A tryptophan, set in a helix and accompanied by a histidine and an isoleucine, was the landmark of this site on the CRISPR-associated exonuclease Cas4 from Thermotogae. A 66-residue minibinder was varied against it. All structures and effects on binding came from computer modelling, and none was measured.

Target sequence, possibly one domain of the protein: MDLLQRQPRIGGNAINYYFTCKTQLWFFLHNITMEDTSEYVALGKLLQETYSEGEEKDIQFDEISLDIFRPLKEVVEIKRSREIKEAHIYQLKYYLYYLKIRYGITGFTGKLTYPNIHKTMKVSLNPEDERKLQEAITEITKIFYRKNMIPPKYKKICRKCSYFELCFS

Starting binder: SSKNEEIIKNFKEYLKERFRKFARKFRKIADDDDDDDDDEDVRRRIGFQRRAFQRIFQNFVRFILQ

Predicted structure:
């Protein structure tokens, strides 16, 4: 089937990439992965698994995967970053949005945990967040249909990106 | 040719250019040194990168044509 006849499956990682780097987003949407070469991604996953052992397990809802603590109606996201980032916050807001729009599930809040800096923050979904997420979904869809990758722009953080050698070798 | 073929062609050309630049950089390092061990290291590094790009391209093509 031609690429133009398919719709992208927009999960939390696509939202994260949209707020982080659109070049990385284009690669991700086209199944170009370097994750087996990035130690930072592997460590992040290990920390998430370790921190979640005393809570509800991950569950899969179509395009997203959630850490849910059901007695508190809470979606939990764990980040290994030492910085609180917009991409992290909107990824978790997207999970709340997805539950609402896809399944009619409301009343959940988000809990964003940074174990490496001992920080936890509560995240909720408001109407401005929903508008911004709708715009993000539209833009991600446009990026999915681009014929060419988005040219990379170097930033210091690129040195730690799993796609670094693909962008700047 | 379909839109799929154009997308595949464009990314193939991108990978070719990235690999060409990678190989040129390492060949210049070997040319600045008389040590045969450096030449073998250069061949090893270039071969590893070629296989990585080939793997990435195969996965990309499989995704586009599914």

In the starting model, binder F11 and F60 both lay against that tryptophan, target W26. The binder's first helix ran from the target's N-terminus past K147 and N148 to L166 and C167. Its second helix covered target H30, N31, I32 and M34. Each design was made from the best so far, called the reference, and compared with it. All substitutions are in the binder.

## Design 1

N10F+Y14R+F63W lowered predicted affinity sharply and was dropped. Binder N10 had hydrogen-bonded to target N148, binder Y14 had rested on target M149 and L166, and binder F63 on target H30, N31 and F144. Phenylalanine cannot replace the amide's bond, arginine brings charge to a nonpolar patch, and tryptophan needs more room. Any of these could have mattered, but the variant could not be placed reliably.

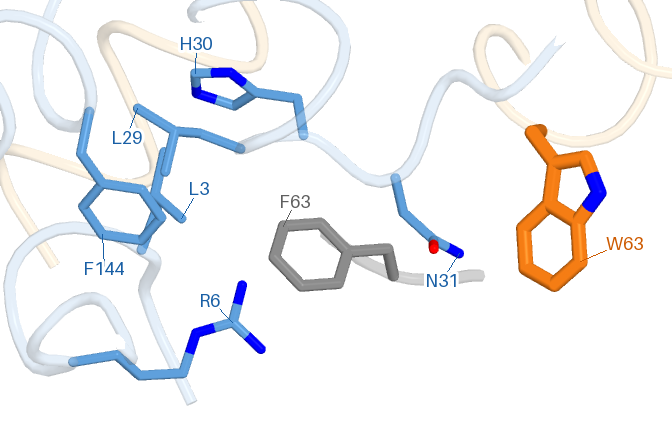
F63W near target H30, N31 and F144, with the old side chain gray, the new one orange and target residues blue. These views use one predicted model apiece and draw its polar contacts as dashes; the text goes by what most predictions agree on, which may be fewer bonds.

## Design 2

I7M was predicted to strengthen binding and became the reference. Methionine kept the isoleucine's partners, target L3 and K147, and binder S1 gained a hydrogen bond to target D2. An unbranched, flexible chain may have fitted better between the leucine and the lysine's hydrocarbon stem, although the contacts alone did not explain the gain.

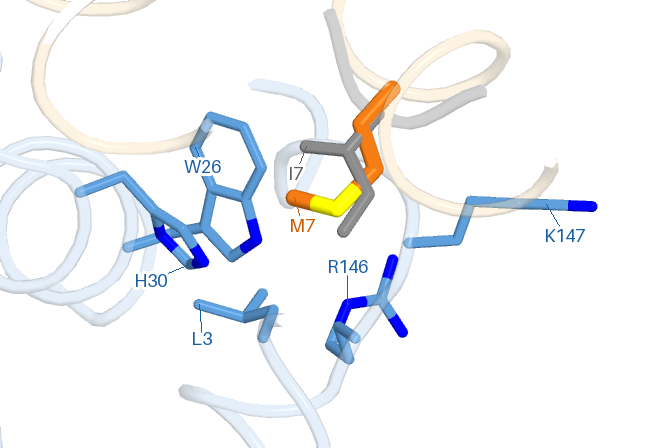
I7M among target L3, W26, H30 and K147.

## Design 3

With F22H+I56E+F63Y, predicted affinity was much lower, and the reference stayed. No dependable model of the complex emerged. Binder I56 had lain against target I32 and M34, where a glutamate would probably be costly to bury. The hydroxyl added at binder position 63 may also have interfered, while binder F22 had only grazed target S169.

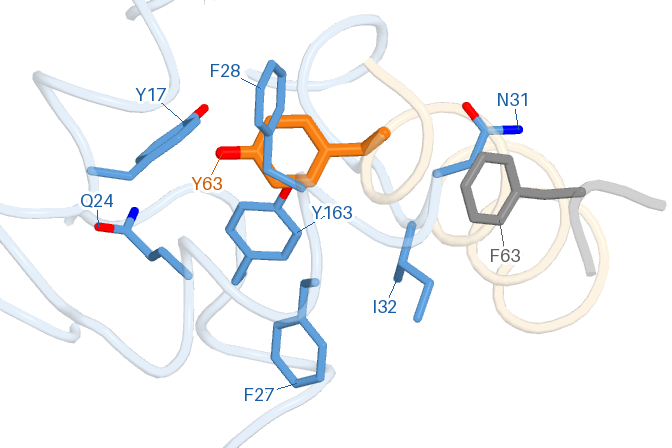
F63Y with target F27, F28, N31 and I32.

## Design 4

K3R+R18L was predicted to weaken binding greatly and was discarded. Binder K3 had touched target L4, and binder R18 had hovered at the target's last residues, L166 to S169. Leucine cannot donate side-chain hydrogen bonds to the backbone there. That was a possible cause, but the contacts had been light and the variant's position was uncertain.

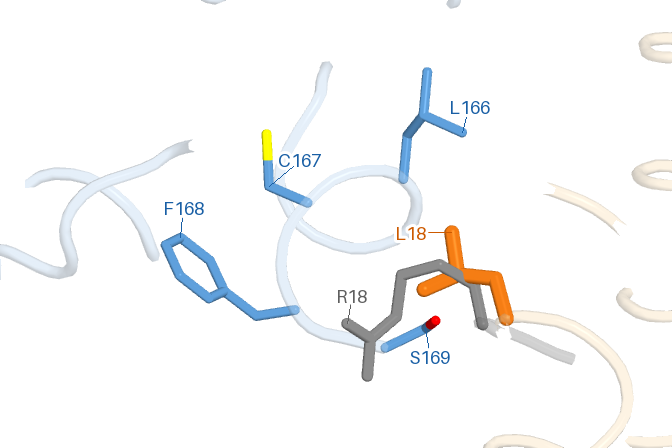
R18L beside target L166, C167, F168 and S169.

## Design 5

K3Y+N59Q raised predicted affinity, and both substitutions were carried forward. Where the lysine had reached only target L4, the tyrosine lay against target L3, L4 and K147 and hydrogen-bonded to the backbone of target Y145. Binder Q59 remained at the fringe, near target N31 and T33. Binder M7 also gained contact with target H30, and binder I64 a backbone hydrogen bond to target R6. The tyrosine, offering both a broad ring and a hydroxyl, was the likelier contributor, though it was not tested alone.

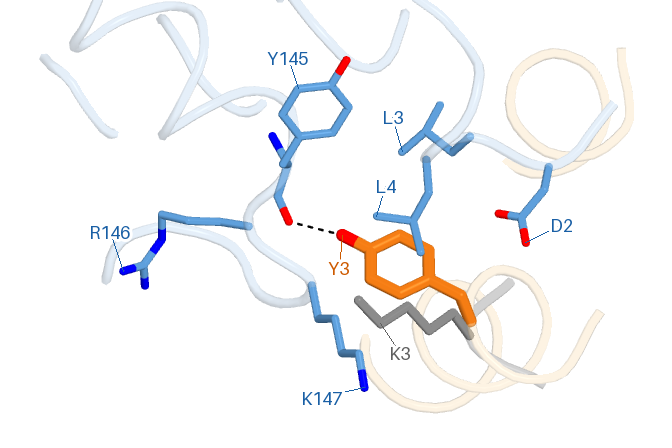
K3Y with target L3, L4, Y145 and K147.

## Design 6

N4W+F63D gave far lower predicted affinity and was not kept. Binder N4 had hydrogen-bonded to the backbone of target L3, and binder F63 had nestled among target L29, H30, N31 and F144. A short, charged aspartate seemed a poor substitute for that ring. Without a trustworthy binding geometry, however, its effect could not be separated from the tryptophan's.

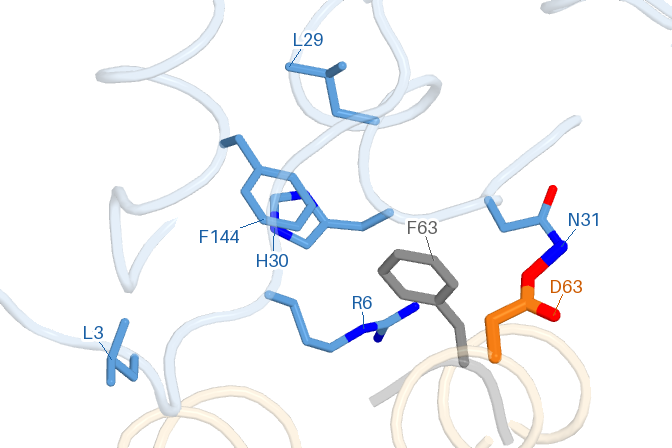
F63D with target L29, H30, N31 and F144.

## Design 7

N4G+E6D left predicted affinity essentially unchanged, so the reference was retained. Glycine gave up the hydrogen bond to target L3, while aspartate preserved the glutamate's salt bridge to target K147. Binder Y3 gained a bond to that lysine's backbone. Either acid apparently served at binder position 6, and the asparagine's bond was dispensable or compensated.

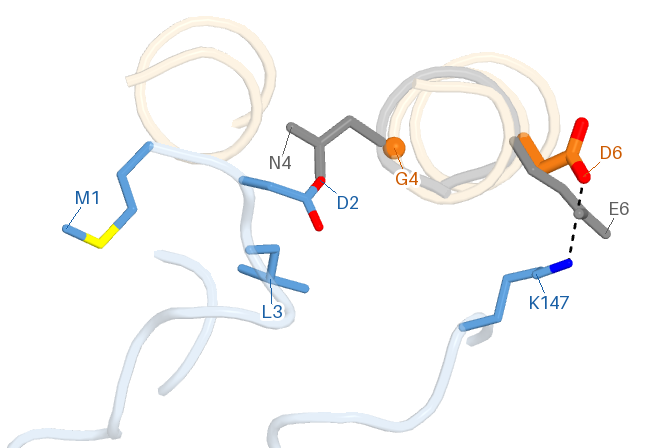
N4G+E6D near target D2, L3 and K147.

## Design 8

After N10L+R18P, predicted affinity fell steeply, and the pair was set aside. The model offered no reliable placement. The substitutions removed the side chains that had formed hydrogen bonds from binder N10 to target N148 and from binder R18 to target S169. Proline also lacks a backbone NH and may have disrupted the first helix.

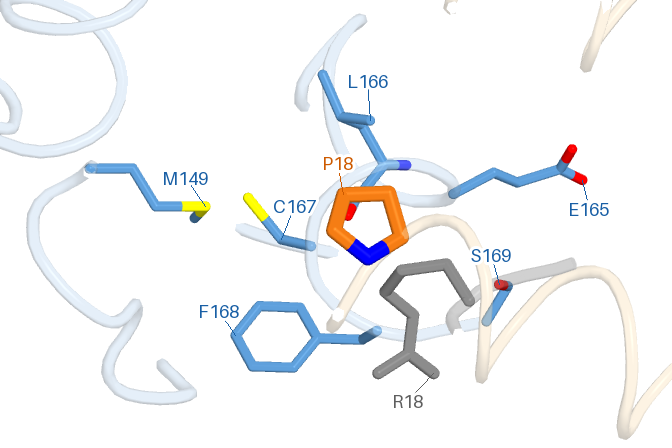
R18P near target L166, C167, F168 and S169.

## Design 9

F11Y was predicted to weaken binding severely and was rejected. The phenylalanine had sat against target W26 and I32, and with one added hydroxyl the binder no longer docked convincingly. As a lone substitution, this was informative: the spot probably had neither room for the oxygen nor a partner to repay its loss of water.

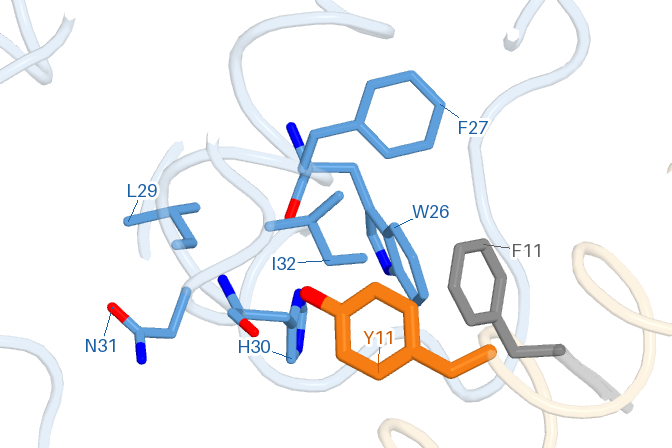
F11Y with target W26, H30 and I32.

## Design 10

For R18W+R55Q, predicted affinity was far lower, and neither substitution was kept. Binder R18 had touched target F168 and hydrogen-bonded to target S169, while binder R55 had formed a salt bridge with target E35. Losing both positive charges near acidic parts of the target was a plausible cause, but the new arrangement was too uncertain to interpret.

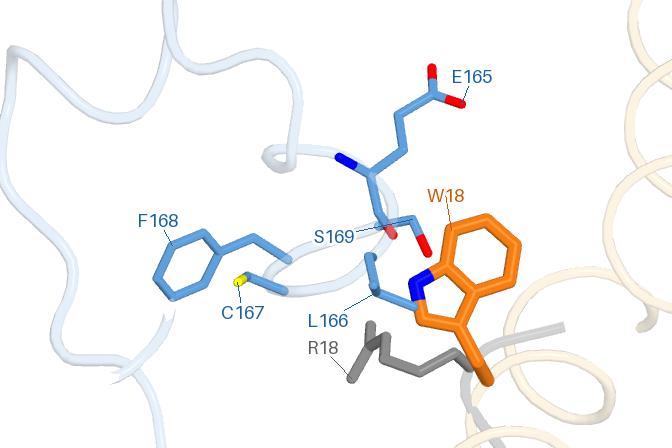
R18W beside target E165, C167, F168 and S169.

## Design 11

N4M+F63H lowered predicted affinity and was dropped. Methionine lay against target D2 and L3 but lost the asparagine's hydrogen bond. Histidine retained the backbone bond to target R6 and contact with target H30 and N31, yet no longer reached target L29 or F144. Binder M7 also lost target H30. Since design 7 had tolerated losing the asparagine, the smaller, more polar ring at binder position 63 was the stronger suspect.

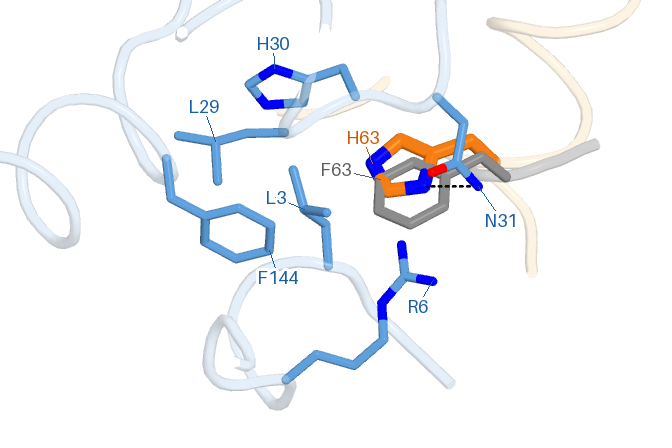
F63H among target R6, L29, H30, N31 and F144.

## Design 12

Y3Q+F53G was predicted to weaken binding substantially, leaving the reference in place. No credible complex was obtained. Glutamine removed the ring that had spanned target L3, L4 and K147. Binder F53 had only brushed target E165 and L166, but glycine there could have destabilized the second helix, so either substitution might have been responsible.

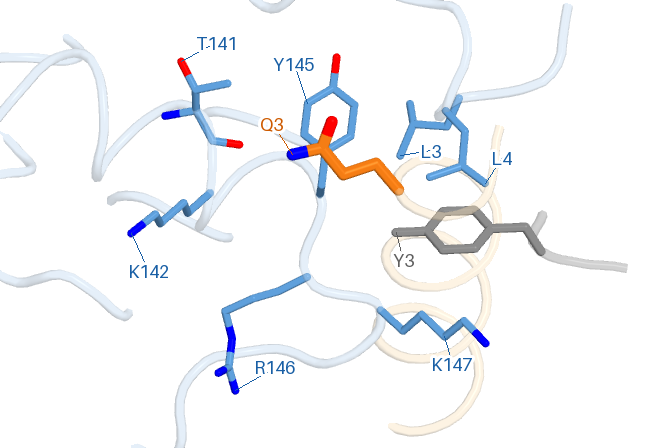
Y3Q with target L3, L4, Y145 and K147.

## Design 13

N10V+Y14L+Q59S brought a large drop in predicted affinity and went no further. Valine and leucine could not reproduce the side-chain hydrogen bonding of binder N10 to target N148 or of binder Y14 to the backbone of target L166. Binder Q59 had been peripheral, which pointed toward those two losses, although the variant had no well-defined position to confirm this.

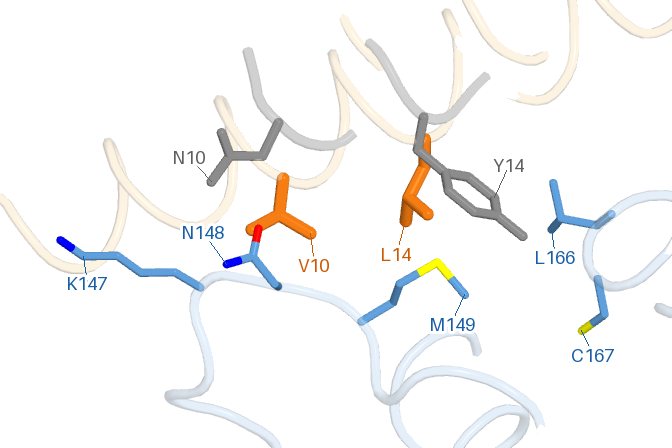
N10V+Y14L near target N148, M149 and L166.

## Design 14

With R18K+F60H, predicted affinity was lower, and the pair was not adopted. Lysine exchanged the arginine's interactions for a hydrogen bond to the backbone of target C167 and contact with target S169. Histidine kept target I32 but lost the phenylalanine's contacts with target W26 and H30. Binder F22 also slipped from target S169, and binder I64 from target L3. The thinner coverage around the target's tryptophan probably explained the decline.

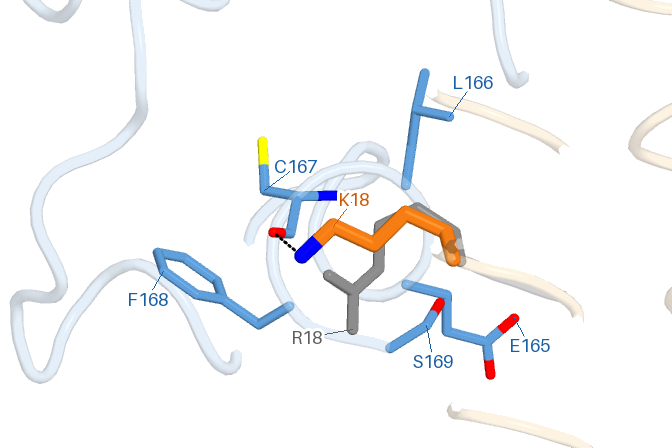
R18K beside target L166, C167, F168 and S169.

## Design 15

N4E+R18K+K21N was predicted to strengthen binding and became the reference. Binder K18 hydrogen-bonded to the backbone of target C167 and S169. Binder N21, replacing a lysine with no steady contact, touched target S169 and also bonded to its backbone. Binder E4 kept the bond to target L3 and lay against target D2 and L3, despite sharing the aspartate's charge.

Elsewhere, binder Y3 gained a bond to the backbone of target K147, binder Y14 met target L166, and binder F22 shifted from target S169 to E165, while binder M7 lost target H30. A better polar grip on the target's C-terminus was a likely explanation, though no substitution was isolated. The result also suggested that F60H had been the liability in design 14.

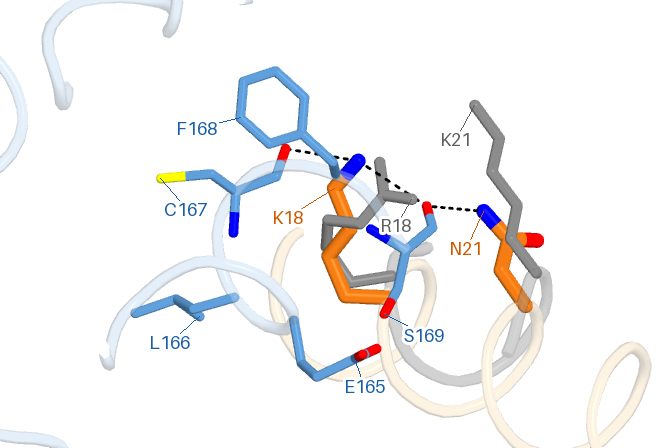
R18K+K21N with target E165, C167, F168 and S169.

## Design 16

F22H+I56V reduced predicted affinity and was discarded. Isoleucine had bridged target I32, M34 and L166, whereas the shorter valine reached only I32. Histidine lost the phenylalanine's contact with target E165, and binder K18 and N21 both lost their bonds to target S169. Poorer nonpolar filling and a loosened hold on the C-terminus may each have contributed.

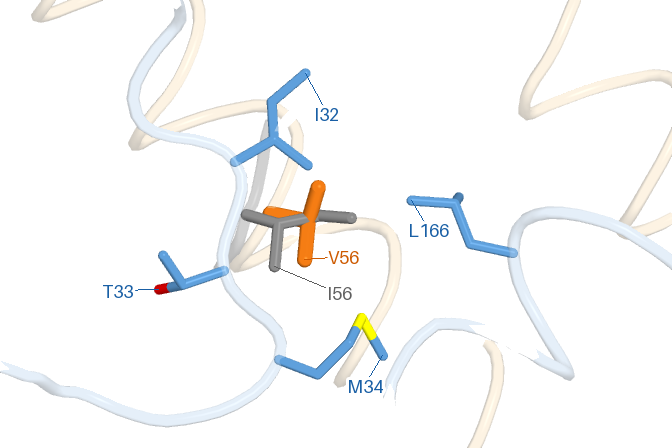
I56V with target I32, M34 and L166.

## Design 17

F22Y made no appreciable difference to predicted affinity, and the phenylalanine stayed. Both rings rested against target E165. In contrast to binder position 11, this spot accepted a hydroxyl, perhaps because it could point toward water.

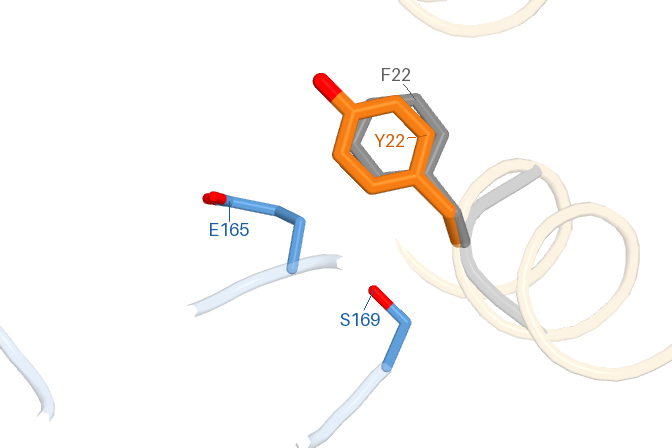
F22Y near target E165 and S169.

## Design 18

M7Y was predicted to weaken binding and was not kept. The tyrosine retained the methionine's contacts with target L3 and K147, added target R146, and hydrogen-bonded to the backbone of target Y145 and R146. Meanwhile, binder Y3 lost its bonds to target Y145 and K147 and its contact with that lysine. The two tyrosines apparently competed for one stretch of the target, so the new bonds came at a neighbor's expense.

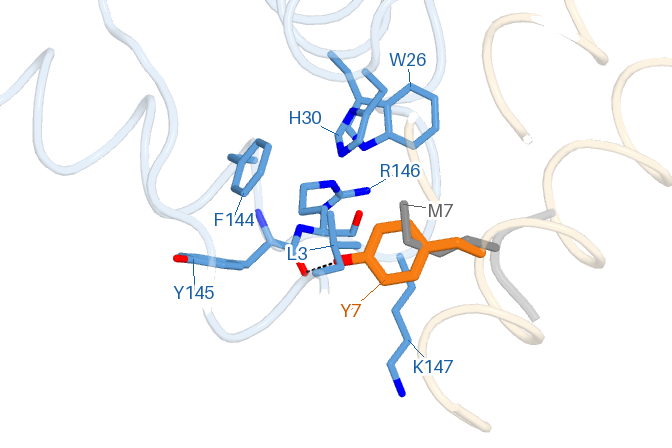
M7Y among target L3, Y145, R146 and K147.

## What the predictions favored

The best binder overall was design 15, carrying K3Y+N4E+M7 changes as K3Y, N4E and I7M near its start, together with R18K, K21N and N59Q. Its predicted affinity was far higher than the starting binder's, and its interface was modelled with confidence.

Final binder: SSYEEEMIKNFKEYLKEKFRNFARKFRKIADDDDDDDDDEDVRRRIGFQRRAFQRIFQQFVRFILQ

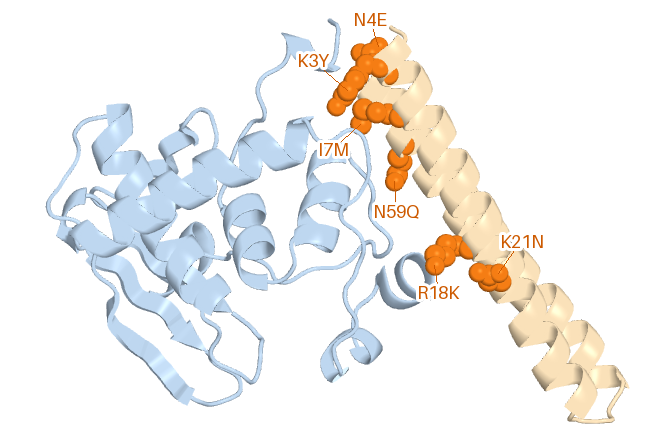
The whole final complex, with the target pale blue, the binder pale orange and side chains that differ from the start as orange spheres.

The predictions favored a nonpolar center: binder F11 and F60 against target W26 and I32, binder F63 reaching target L29 and F144, and binder I56 spanning target I32, M34 and L166. Designs with more polar or smaller residues at these positions all fared worse, although only F11Y was tested alone.

Around that center, they favored side chains able to bond to polar groups and exposed backbone. Binder Y3 served target Y145 and K147, with a flexible methionine beside it at position 7. Glutamate or aspartate at binder position 6 paired with target K147. Binder N10 met target N148, and binder Y14, K18 and N21 held the target's C-terminal backbone. Binder position 4 tolerated some variety, and position 22 took phenylalanine or tyrosine.

The changes to avoid, on these predictions, were a hydroxyl at binder position 11 and a second tyrosine at position 7. Evidence from combined substitutions also argued against charge in the nonpolar center, nonpolar replacements at binder positions 10 and 18, loss of the tyrosine at 14, and proline or glycine within the body of a helix.